The target is a CGGC domain-containing protein from Eubacteriales.

Target sequence: MKIAIVNCLKANGVCTGAACLEAMNRRTKSFAAYEDRDVQLCAFMRCSGCGNMVETDEGMAEKMERLLSMKPDAVHFGKCTEKDGQLCETLRSLKEKLERAGISIVMGTH

Starting nanobody (VHH), numbered sequentially rather than by an antibody scheme: EVQLVESGGGTVQPGGSLRLSCEVSGTFFIILIMGWDRQAPGKQRELVATINKYGKIKYADSVKGRFAISRDKDKNTVYLEMNNLKPEDTAVYYCDVLFFNKRTRRIRDSWGQGTQVTVSS

A model of the two together, with the target as the first chain:
């Protein structure tokens, strides 16, 4: 099974990704469903920043194209991708397009 | 910049079959996702089926096992084979394409004008 992790650029100043990777490696939290399965992490990415959607930002568009090329079965969005309890606008657009492509979206990594 | 040409709609009896096609033409684009939405009178537009550049397919639950989406490897053409059609499948069917524009380096959508599918006795 192939998966990817998507995090928020705003968290980059303090986030090492360690909690997400630990949860994945130990099959805890949102990764518990994979306990009996081999999992391949094919991408670990941050968004291109607030307001930089795939429709308006070259970097975010390229990130989406590259993510699709890795053929993930599921994409896990970290808690840092939420703003006021809601997925940020940049990643909401990405999420909608990935879902339309048949890729499972899982909110939260830990 | 991209042009979509839809064909294959029409009227059939319940249990009948239709094949929709959508040819995408133009320059400086990479197709990421192709598919079909539909909208029946008085209802919201809904996804029917999609196929991405790498072969992953999604169907709406209401059409699984009856509809088949496919793509021509040599053309930017998507097909929707609709079998065992029911009156509730009556709708305008829209071809939808999500593509990477190589000139602007942005992701864009494009839609067809729609083609009517009517299933009536």
């Amino acid at each position: 099974m192939k998966i990817a992790i998507v995090n928020c650029l705003k968290a980059n100043g303090v986030c090492t990704g360690a909690a997400c990777l630990e949860a994945m490696n130990r099959r805890t939290k949102s990764f518990a469903a994979y306990e009996d399965r081999d999992v391949q992490l094919c991408a670990f990415m941050r968004c291109s920043g607030c307001g930089n959607m795939v429709e308006t930002d070259e970097g975010m568009a390229e990130k989406m194209e590259r993510l699709l090329s890795m053929k993930p079965d599921a994409v896990h969005f970290g808690k840092c991708t939420e703003k006021d309890g809601q997925l940020c606008e940049t990643l909401r657009s990405l999420k909608e397009k990935l879902e339309r492509a048949g890729i499972s979206i899982v909110m939260g990594t830990h | 910049e991209v042009q979509l040409v839809e064909s294959g709609g029409g009227t059939v009896q319940p249990g009948g079959s239709l094949r929709l096609s959508c040819e995408v033409s133009g320059t400086f684009f990479i197709i990421l996702i192709m598919g079909w939405d539909r909208q029946a009178p008085g209802k919201q537009r809904e996804l029917v089926a999609t196929i991405n550049k790498y072969g992953k397919i999604k169907y709406a639950d209401s059409v699984k096992g009856r509809f088949a989406i496919s793509r021509d490897k040599d053309k930017n053409t998507v097909y929707l084979e609709m079998n065992n059609l029911k009156p509730e499948d009556t709708a305008v069917y829209y071809c939808d394409v999500l593509f990477f524009n190589k000139r602007t380096r942005r992701i864009r959508d494009s839609w067809g004008q729609g083609t009517q599918v009517t299933v009536s006795s």

All structures and binding outcomes here are computed predictions, and none comes from an assay.

## Mutant 1: K56R

With K56R in CDR2, the binder is predicted to hold tighter than the running best, here the starting design. The lysine rests against target loop residues G102 and I103. Arginine lies against the target's A101 and G102, hydrogen bonds to its P72 backbone and forms a salt bridge with its D73. The longer reach and extra donors of the guanidinium group probably outweigh a lost salt bridge between binder K53 and target E65. K56R is carried forward.

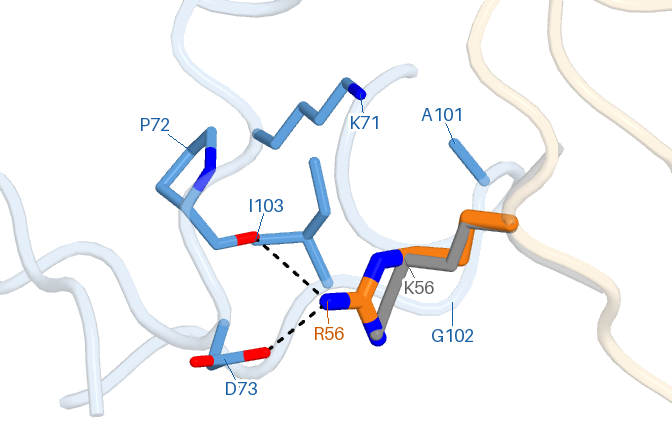
K56R near target P72, D73 and G102, with the old side chain gray, the new one orange and target residues blue. The close-ups each come from a single predicted structure, whose polar contacts are dashed; only those that persist from model to model count as bonds in the text.

## Mutant 2: K58S

Against this target, the CDR2 mutant K58S is predicted to be a worse binder than the running best. Lysine hydrogen bonds to the backbone of target E99 and leans on G102, whereas the short serine only grazes target A101 and G102. Lost reach is a plausible cause, though contacts shift elsewhere too: target R100 trades binder D37 for D109 as a salt bridge partner, and binder L32 leaves target L68. The lysine stays.

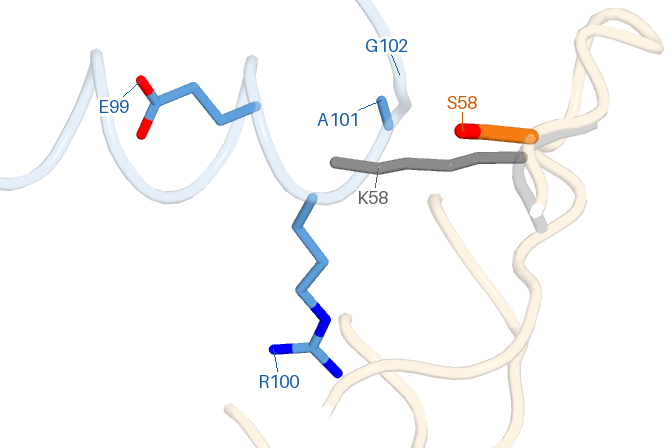
K58S beside target E99, R100, A101 and G102.

## Mutant 3: I33V

Predicted affinity after I33V stands above that of the running best. Both side chains at this CDR1 position sit on A101 in a target helix. The gain appears nearby, where binder N52 now touches that alanine and hydrogen bonds to its backbone. Removing a methyl group may let the surfaces settle closer, offsetting lost polar links from binder Y54 to target E65 and from binder R106 to target E58. I33V joins K56R in the running best.

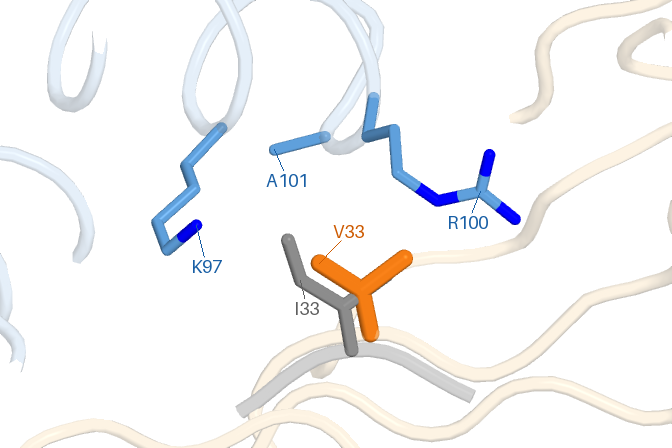
I33V with target K97, R100 and A101.

## Mutant 4: V33W, T50E, D96W

Combining V33W, T50E and D96W gives a binder expected to be far looser than the running best. Beforehand, binder V33 covers target A101, while T50 in CDR2 hydrogen bonds to the backbone of target R100 and D96 in CDR3 pairs with its charge. The mutant cannot be placed reliably, so its contacts are unknown. Crowding by the tryptophans and loss of the aspartate are reasonable suspects, but the blame cannot be divided. None is kept.

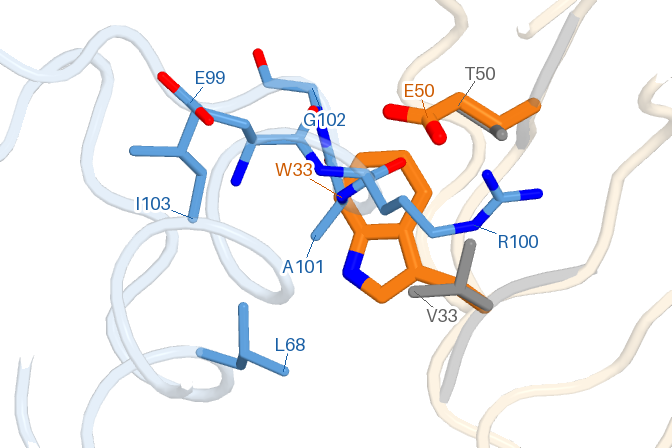
T50E and V33W laid onto the earlier design's pose, near target L68, R100 and A101.

## Mutant 5: T50N, R105F, R108A

The mutant with T50N, R105F and R108A is modelled as about as good a binder as the running best. Binder N50 keeps the hydrogen bond to the target R100 backbone. In CDR3, F105 lies against target E58 and E62 without arginine's salt bridges, and A108 gives up a faint contact with target E55. Either those bridges matter little, or gains such as binder K53 reaching target E65 and S69 compensate. The running best is unchanged.

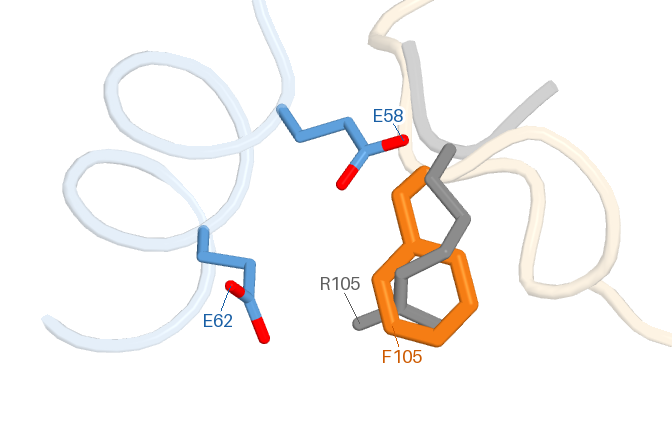
R105F next to target E58 and E62.

## Mutant 6: R106L

Computed affinity after R106L is roughly level with that of the running best. This CDR3 arginine runs along target E55, T56, D57 and E58 and hydrogen bonds to the T56 backbone. Leucine covers the same stretch without that bond. Acidic as this patch is, covering it seems to matter more than supplying a positive charge. The replacement is not adopted here.

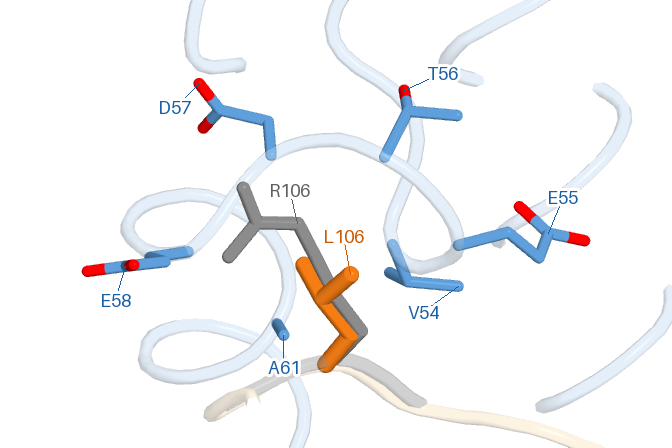
R106L along target residues V54 to E58.

## Mutant 7: R108H

R108H leaves predicted binding on par with the running best. Histidine rests against target E55, which the arginine hardly reaches, and binder Y54 regains its hydrogen bond to target E65. Meanwhile, binder D109 ends up near the like charge of target E55, and binder I107 loses touch with target K97. These small changes may cancel, and the running best stays as it is.

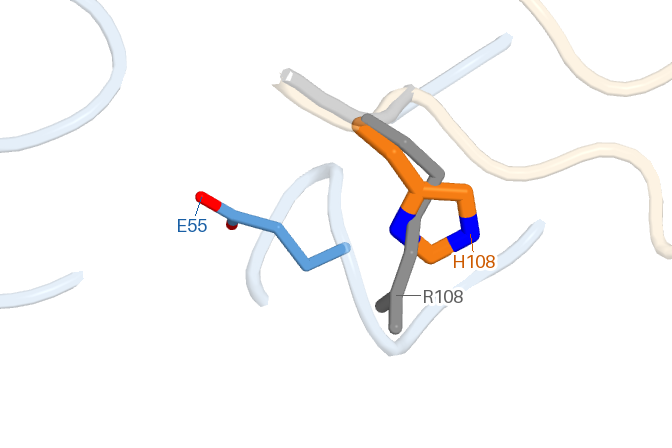
R108H beside target E55.

## Mutant 8: I107L

The CDR3 mutant I107L is predicted to bind the target less well than the running best. Isoleucine nestles among target V54, A61, M64 and K97, and its backbone hydrogen bonds to that of V54. Leucine keeps the contacts with V54, A61 and M64 but loses K97 and the backbone bond, while neighbouring binder R106 slips off target E55 and D57. Since the two are isomers, shape is the likely issue: branching at the beta carbon may hold this backbone in position. Isoleucine stays.

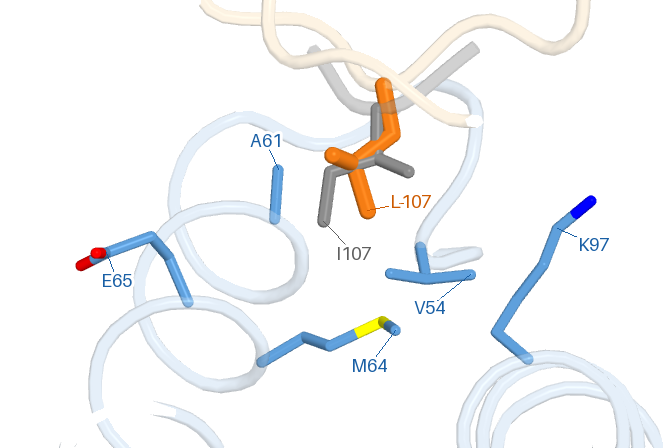
I107L among target V54, A61, M64 and K97.

## Mutant 9: Y54S

Modelled affinity after Y54S falls below that of the running best. The CDR2 tyrosine spreads over target L68, S69 and K71, where a helix gives way to a loop. Serine reaches only K71, and the salt bridge from binder D109 to target K97 also disappears. A hydroxyl alone apparently cannot stand in for the broad face of the ring, so tyrosine is retained.

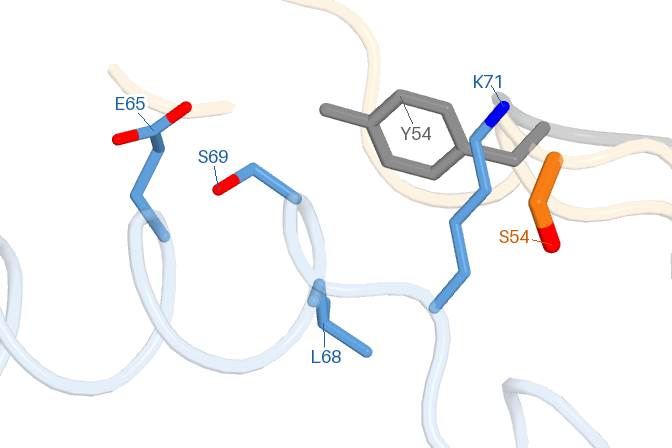
Y54S with target E65, L68, S69 and K71.

## Mutant 10: R56S

With R56S, the binder is expected to hold more loosely than the running best. Serine just brushes target A101, giving up the arginine's salt bridge to target D73, its hydrogen bond to the P72 backbone and its contact with G102. Together with the lysine comparison, this suggests that the position rewards a long, positive side chain able to span both target loops. Arginine remains.

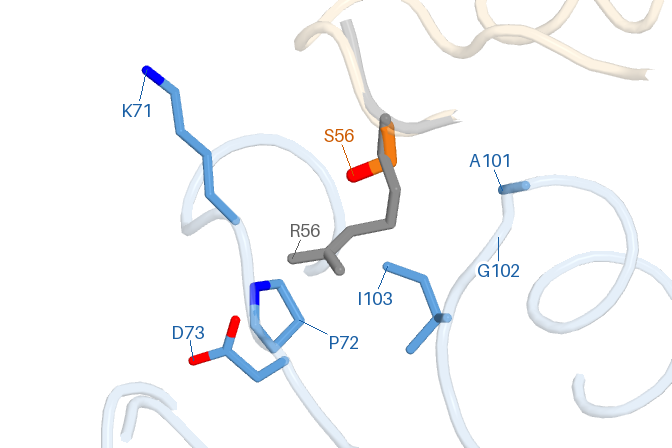
R56S near target P72, D73, A101 and G102.

## Mutant 11: L98R

The L98R mutant is computed to be a far worse binder than the running best. The CDR3 leucine lies against target K97, and with arginine in its place no dependable bound arrangement emerges. Any explanation is therefore inferred, but a long cation beside target K97 and R100 would invite both repulsion and crowding. The replacement is dropped.

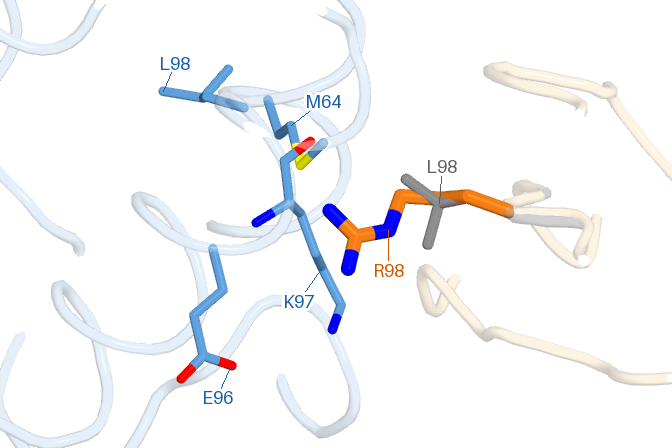
Binder replacement L98R laid onto the earlier design's pose, near the target's M64, E96, K97 and L98.

## Mutant 12: L98Y

After L98Y, predicted affinity sits below that of the running best. Tyrosine keeps leucine's contact with target K97 and extends to R100. However, binder framework residue L47 comes off target R100, and binder D109 loses its salt bridge to target K97. The ring may be gaining surface at its neighbours' expense, which would make bulk a liability here even without charge. It is not kept.

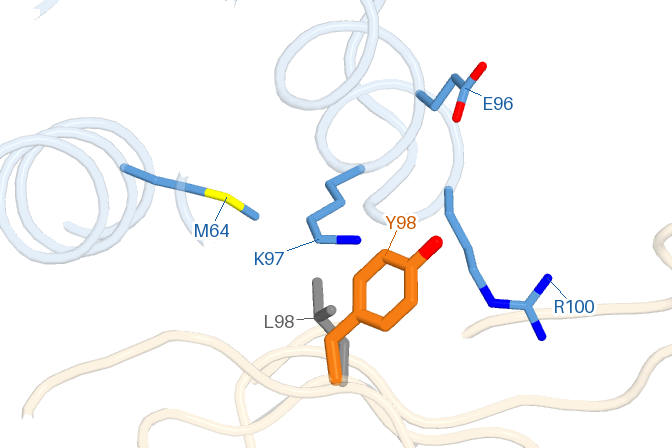
L98Y with target M64, E96, K97 and R100.

## Mutant 13: V33F, K58R, F100W

Together, V33F, K58R and F100W make predicted binding much looser than in the running best. Before the change, binder V33 sits on target A101, binder K58 bonds to the target E99 backbone, and F100 in CDR3 touches target A61. The mutant's placement is too uncertain to read contacts from. As in mutant 4, an aromatic residue at binder position 33 could be too large, but the other replacements may contribute. All are discarded.

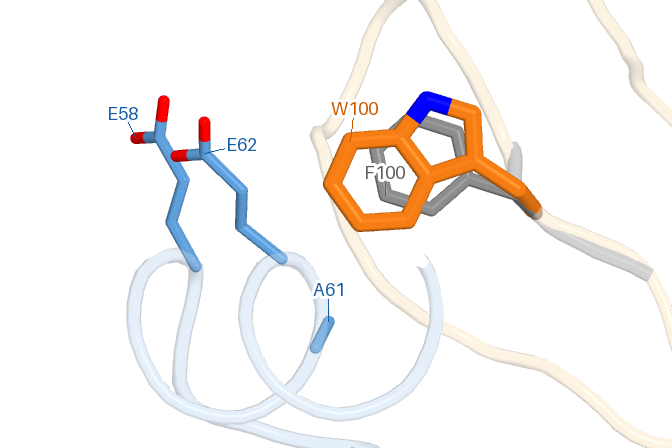
F100W near target E58, A61 and E62.

## Mutant 14: L98V

For this target, L98V is predicted to give about as good a binder as the running best. Valine preserves leucine's contact with target K97, and binder V33 picks up target R100. Set beside arginine and tyrosine, this suggests that a compact aliphatic group suits the spot, presumably by lying along the hydrocarbon stem of the target lysine. With no clear gain, it is not carried forward.

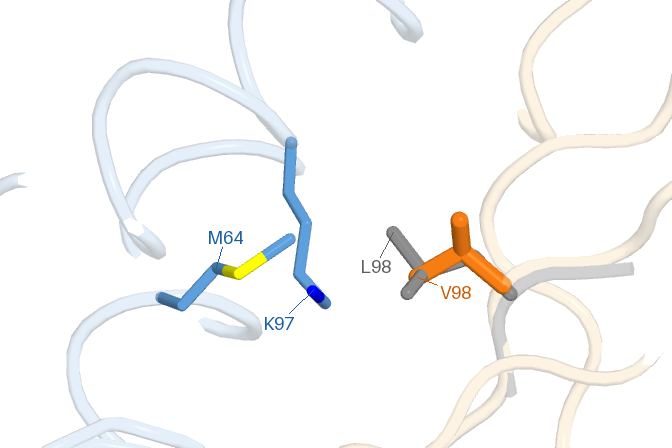
L98V beside target M64 and K97.

## Mutant 15: R108Y

Expected affinity after R108Y stands about level with that of the running best. Tyrosine, like arginine, only skims target E55, so this position appears peripheral and tolerant. Binder F100 loses contact with target A61, and binder I107 with target K97, at no evident cost. The replacement is set aside.

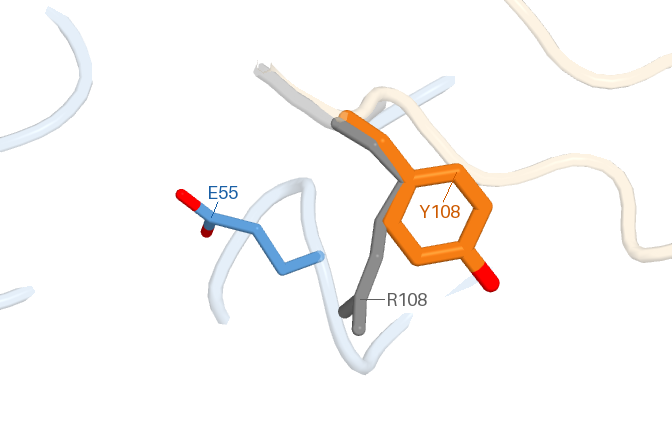
R108Y next to target E55.

## Mutant 16: K58E, F100Y, R108E

A binder carrying K58E, F100Y and R108E is modelled as on par with the running best. Binder E58 loses the hydrogen bond to target E99 but, unlike serine, still rests on target G102. Binder Y100 adds target E65 to the existing A61 contact, and binder E108 has no lasting partner. Length may count for more than charge at binder position 58, or gains elsewhere, including a salt bridge from binder K53 to target E65, may mask a loss. None is adopted.

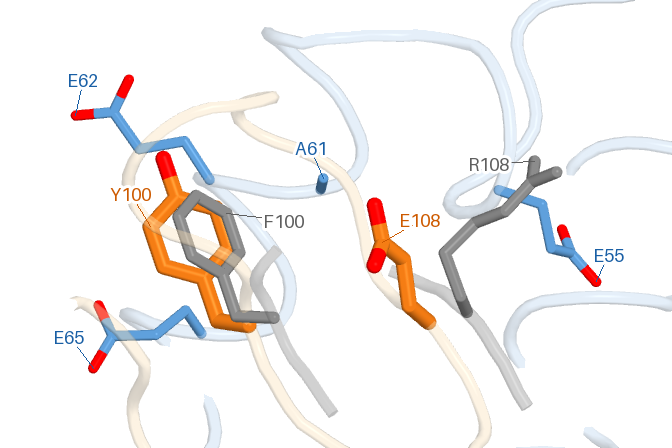
F100Y and R108E with target E55, A61, E62 and E65.

## Mutant 17: V33G, N52T, F100Y

The mutant with V33G, N52T and F100Y is predicted to be a much poorer binder than the running best. It yields no trustworthy complex. In the running best, binder V33 and N52 both meet target A101, with the asparagine bonding to its backbone, while binder F100 meets target A61. Glycine removes a side chain and threonine shortens the polar reach, so the grip on A101 may fail. F100Y is tolerated in mutant 16, although no replacement here is tested alone. The set is rejected.

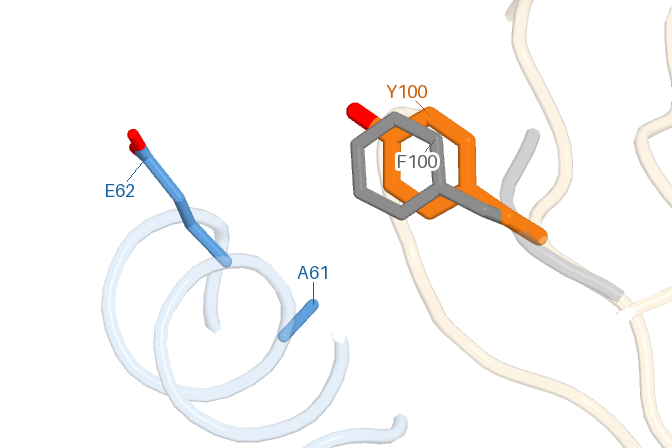
F100Y beside target A61 and E62.

## Mutant 18: R106E

Computed affinity after R106E lies below that of the running best. Glutamate still touches target E55 and T56 but loses D57, E58 and the hydrogen bond to the T56 backbone. Leucine does without that bond too, at no apparent cost, so the likelier problem is an acid being repelled by an acidic stretch and covering less of it. R106E is left out.

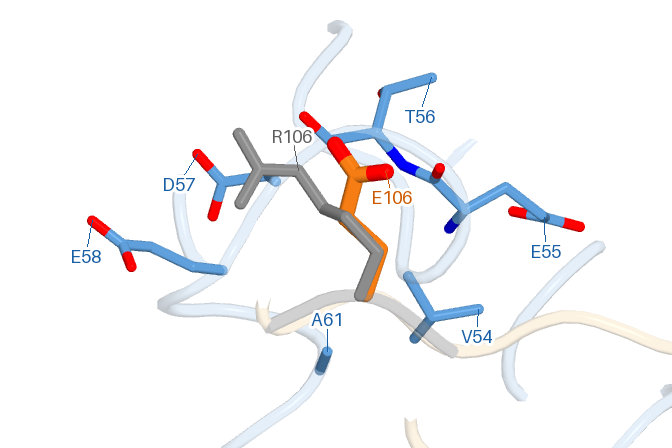
R106E along target E55, T56, D57 and E58.

## Mutant 19: L98I, R106L, R108H

With L98I, R106L and R108H, the binder is predicted to hold tighter than the running best. Binder I98 keeps target K97 and adds R100 without displacing binder L47, as tyrosine does. Binder L106 covers target E55 through E58, minus arginine's hydrogen bond, and binder H108 settles against target E55. The gain comes even though binder R105 loses its salt bridges and binder F100 leaves target A61.

R106L and R108H are each neutral alone, but L98I is never tested by itself, so the benefit could come from isoleucine or from the combination. All three are carried forward.

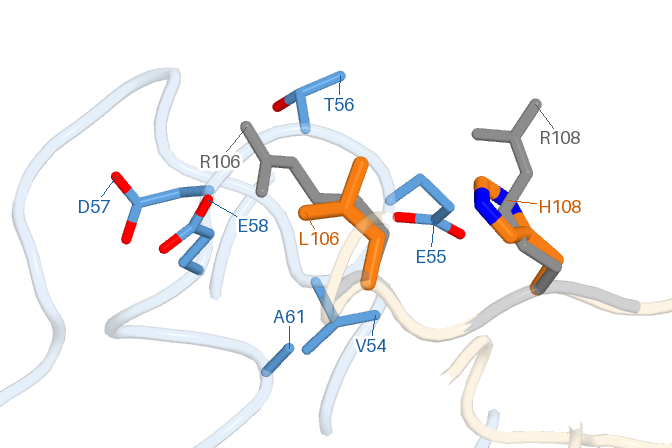
R106L and R108H with target V54 to E58 and A61.

## The overall best design

The best design carries I33V, K56R, L98I, R106L and R108H. It is predicted to bind far better than the starting nanobody, with moderate confidence in the modelled interface.

Final sequence: EVQLVESGGGTVQPGGSLRLSCEVSGTFFIILVMGWDRQAPGKQRELVATINKYGRIKYADSVKGRFAISRDKDKNTVYLEMNNLKPEDTAVYYCDVIFFNKRTRLIHDSWGQGTQVTVSS

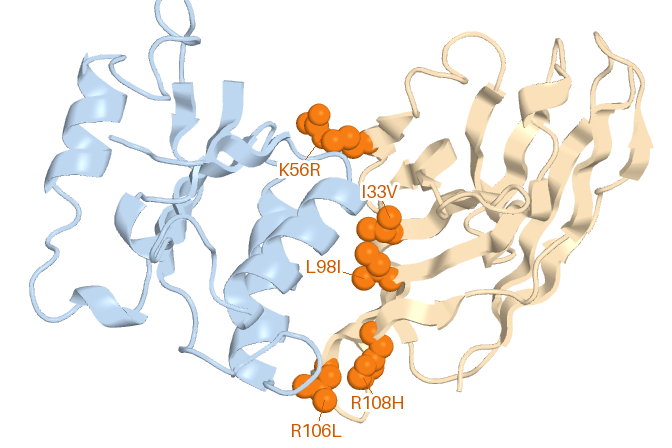
The whole final complex, with the target pale blue, the binder pale orange and side chains that differ from the start as orange spheres.

## What this target wants

The predictions favor a close fit around the target's K97, R100 and A101. Valine does best of the residues tried at binder position 33, with N52 bonding to the target backbone alongside it. Binder position 98 suits a compact aliphatic side chain. Binder D37, L47, T50 and D96 surround target R100, though their individual contributions are untested.

In CDR2, the models prefer tyrosine's broad ring at 54, arginine at 56 to reach target D73, and a side chain at 58 long enough to rest on target G102. In CDR3, they favor isoleucine at 107, with its backbone paired to target V54, and either leucine or arginine at 106 to cover the acidic stretch. Binder position 108 is permissive, and the salt bridges from binder R105 appear dispensable.

On the binder, the predictions argue against serine at 54, 56 or 58, arginine or tyrosine at 98, glutamate at 106 and leucine at 107. Aromatic residues and glycine at 33 also look risky, although that evidence comes only from mutants with several replacements.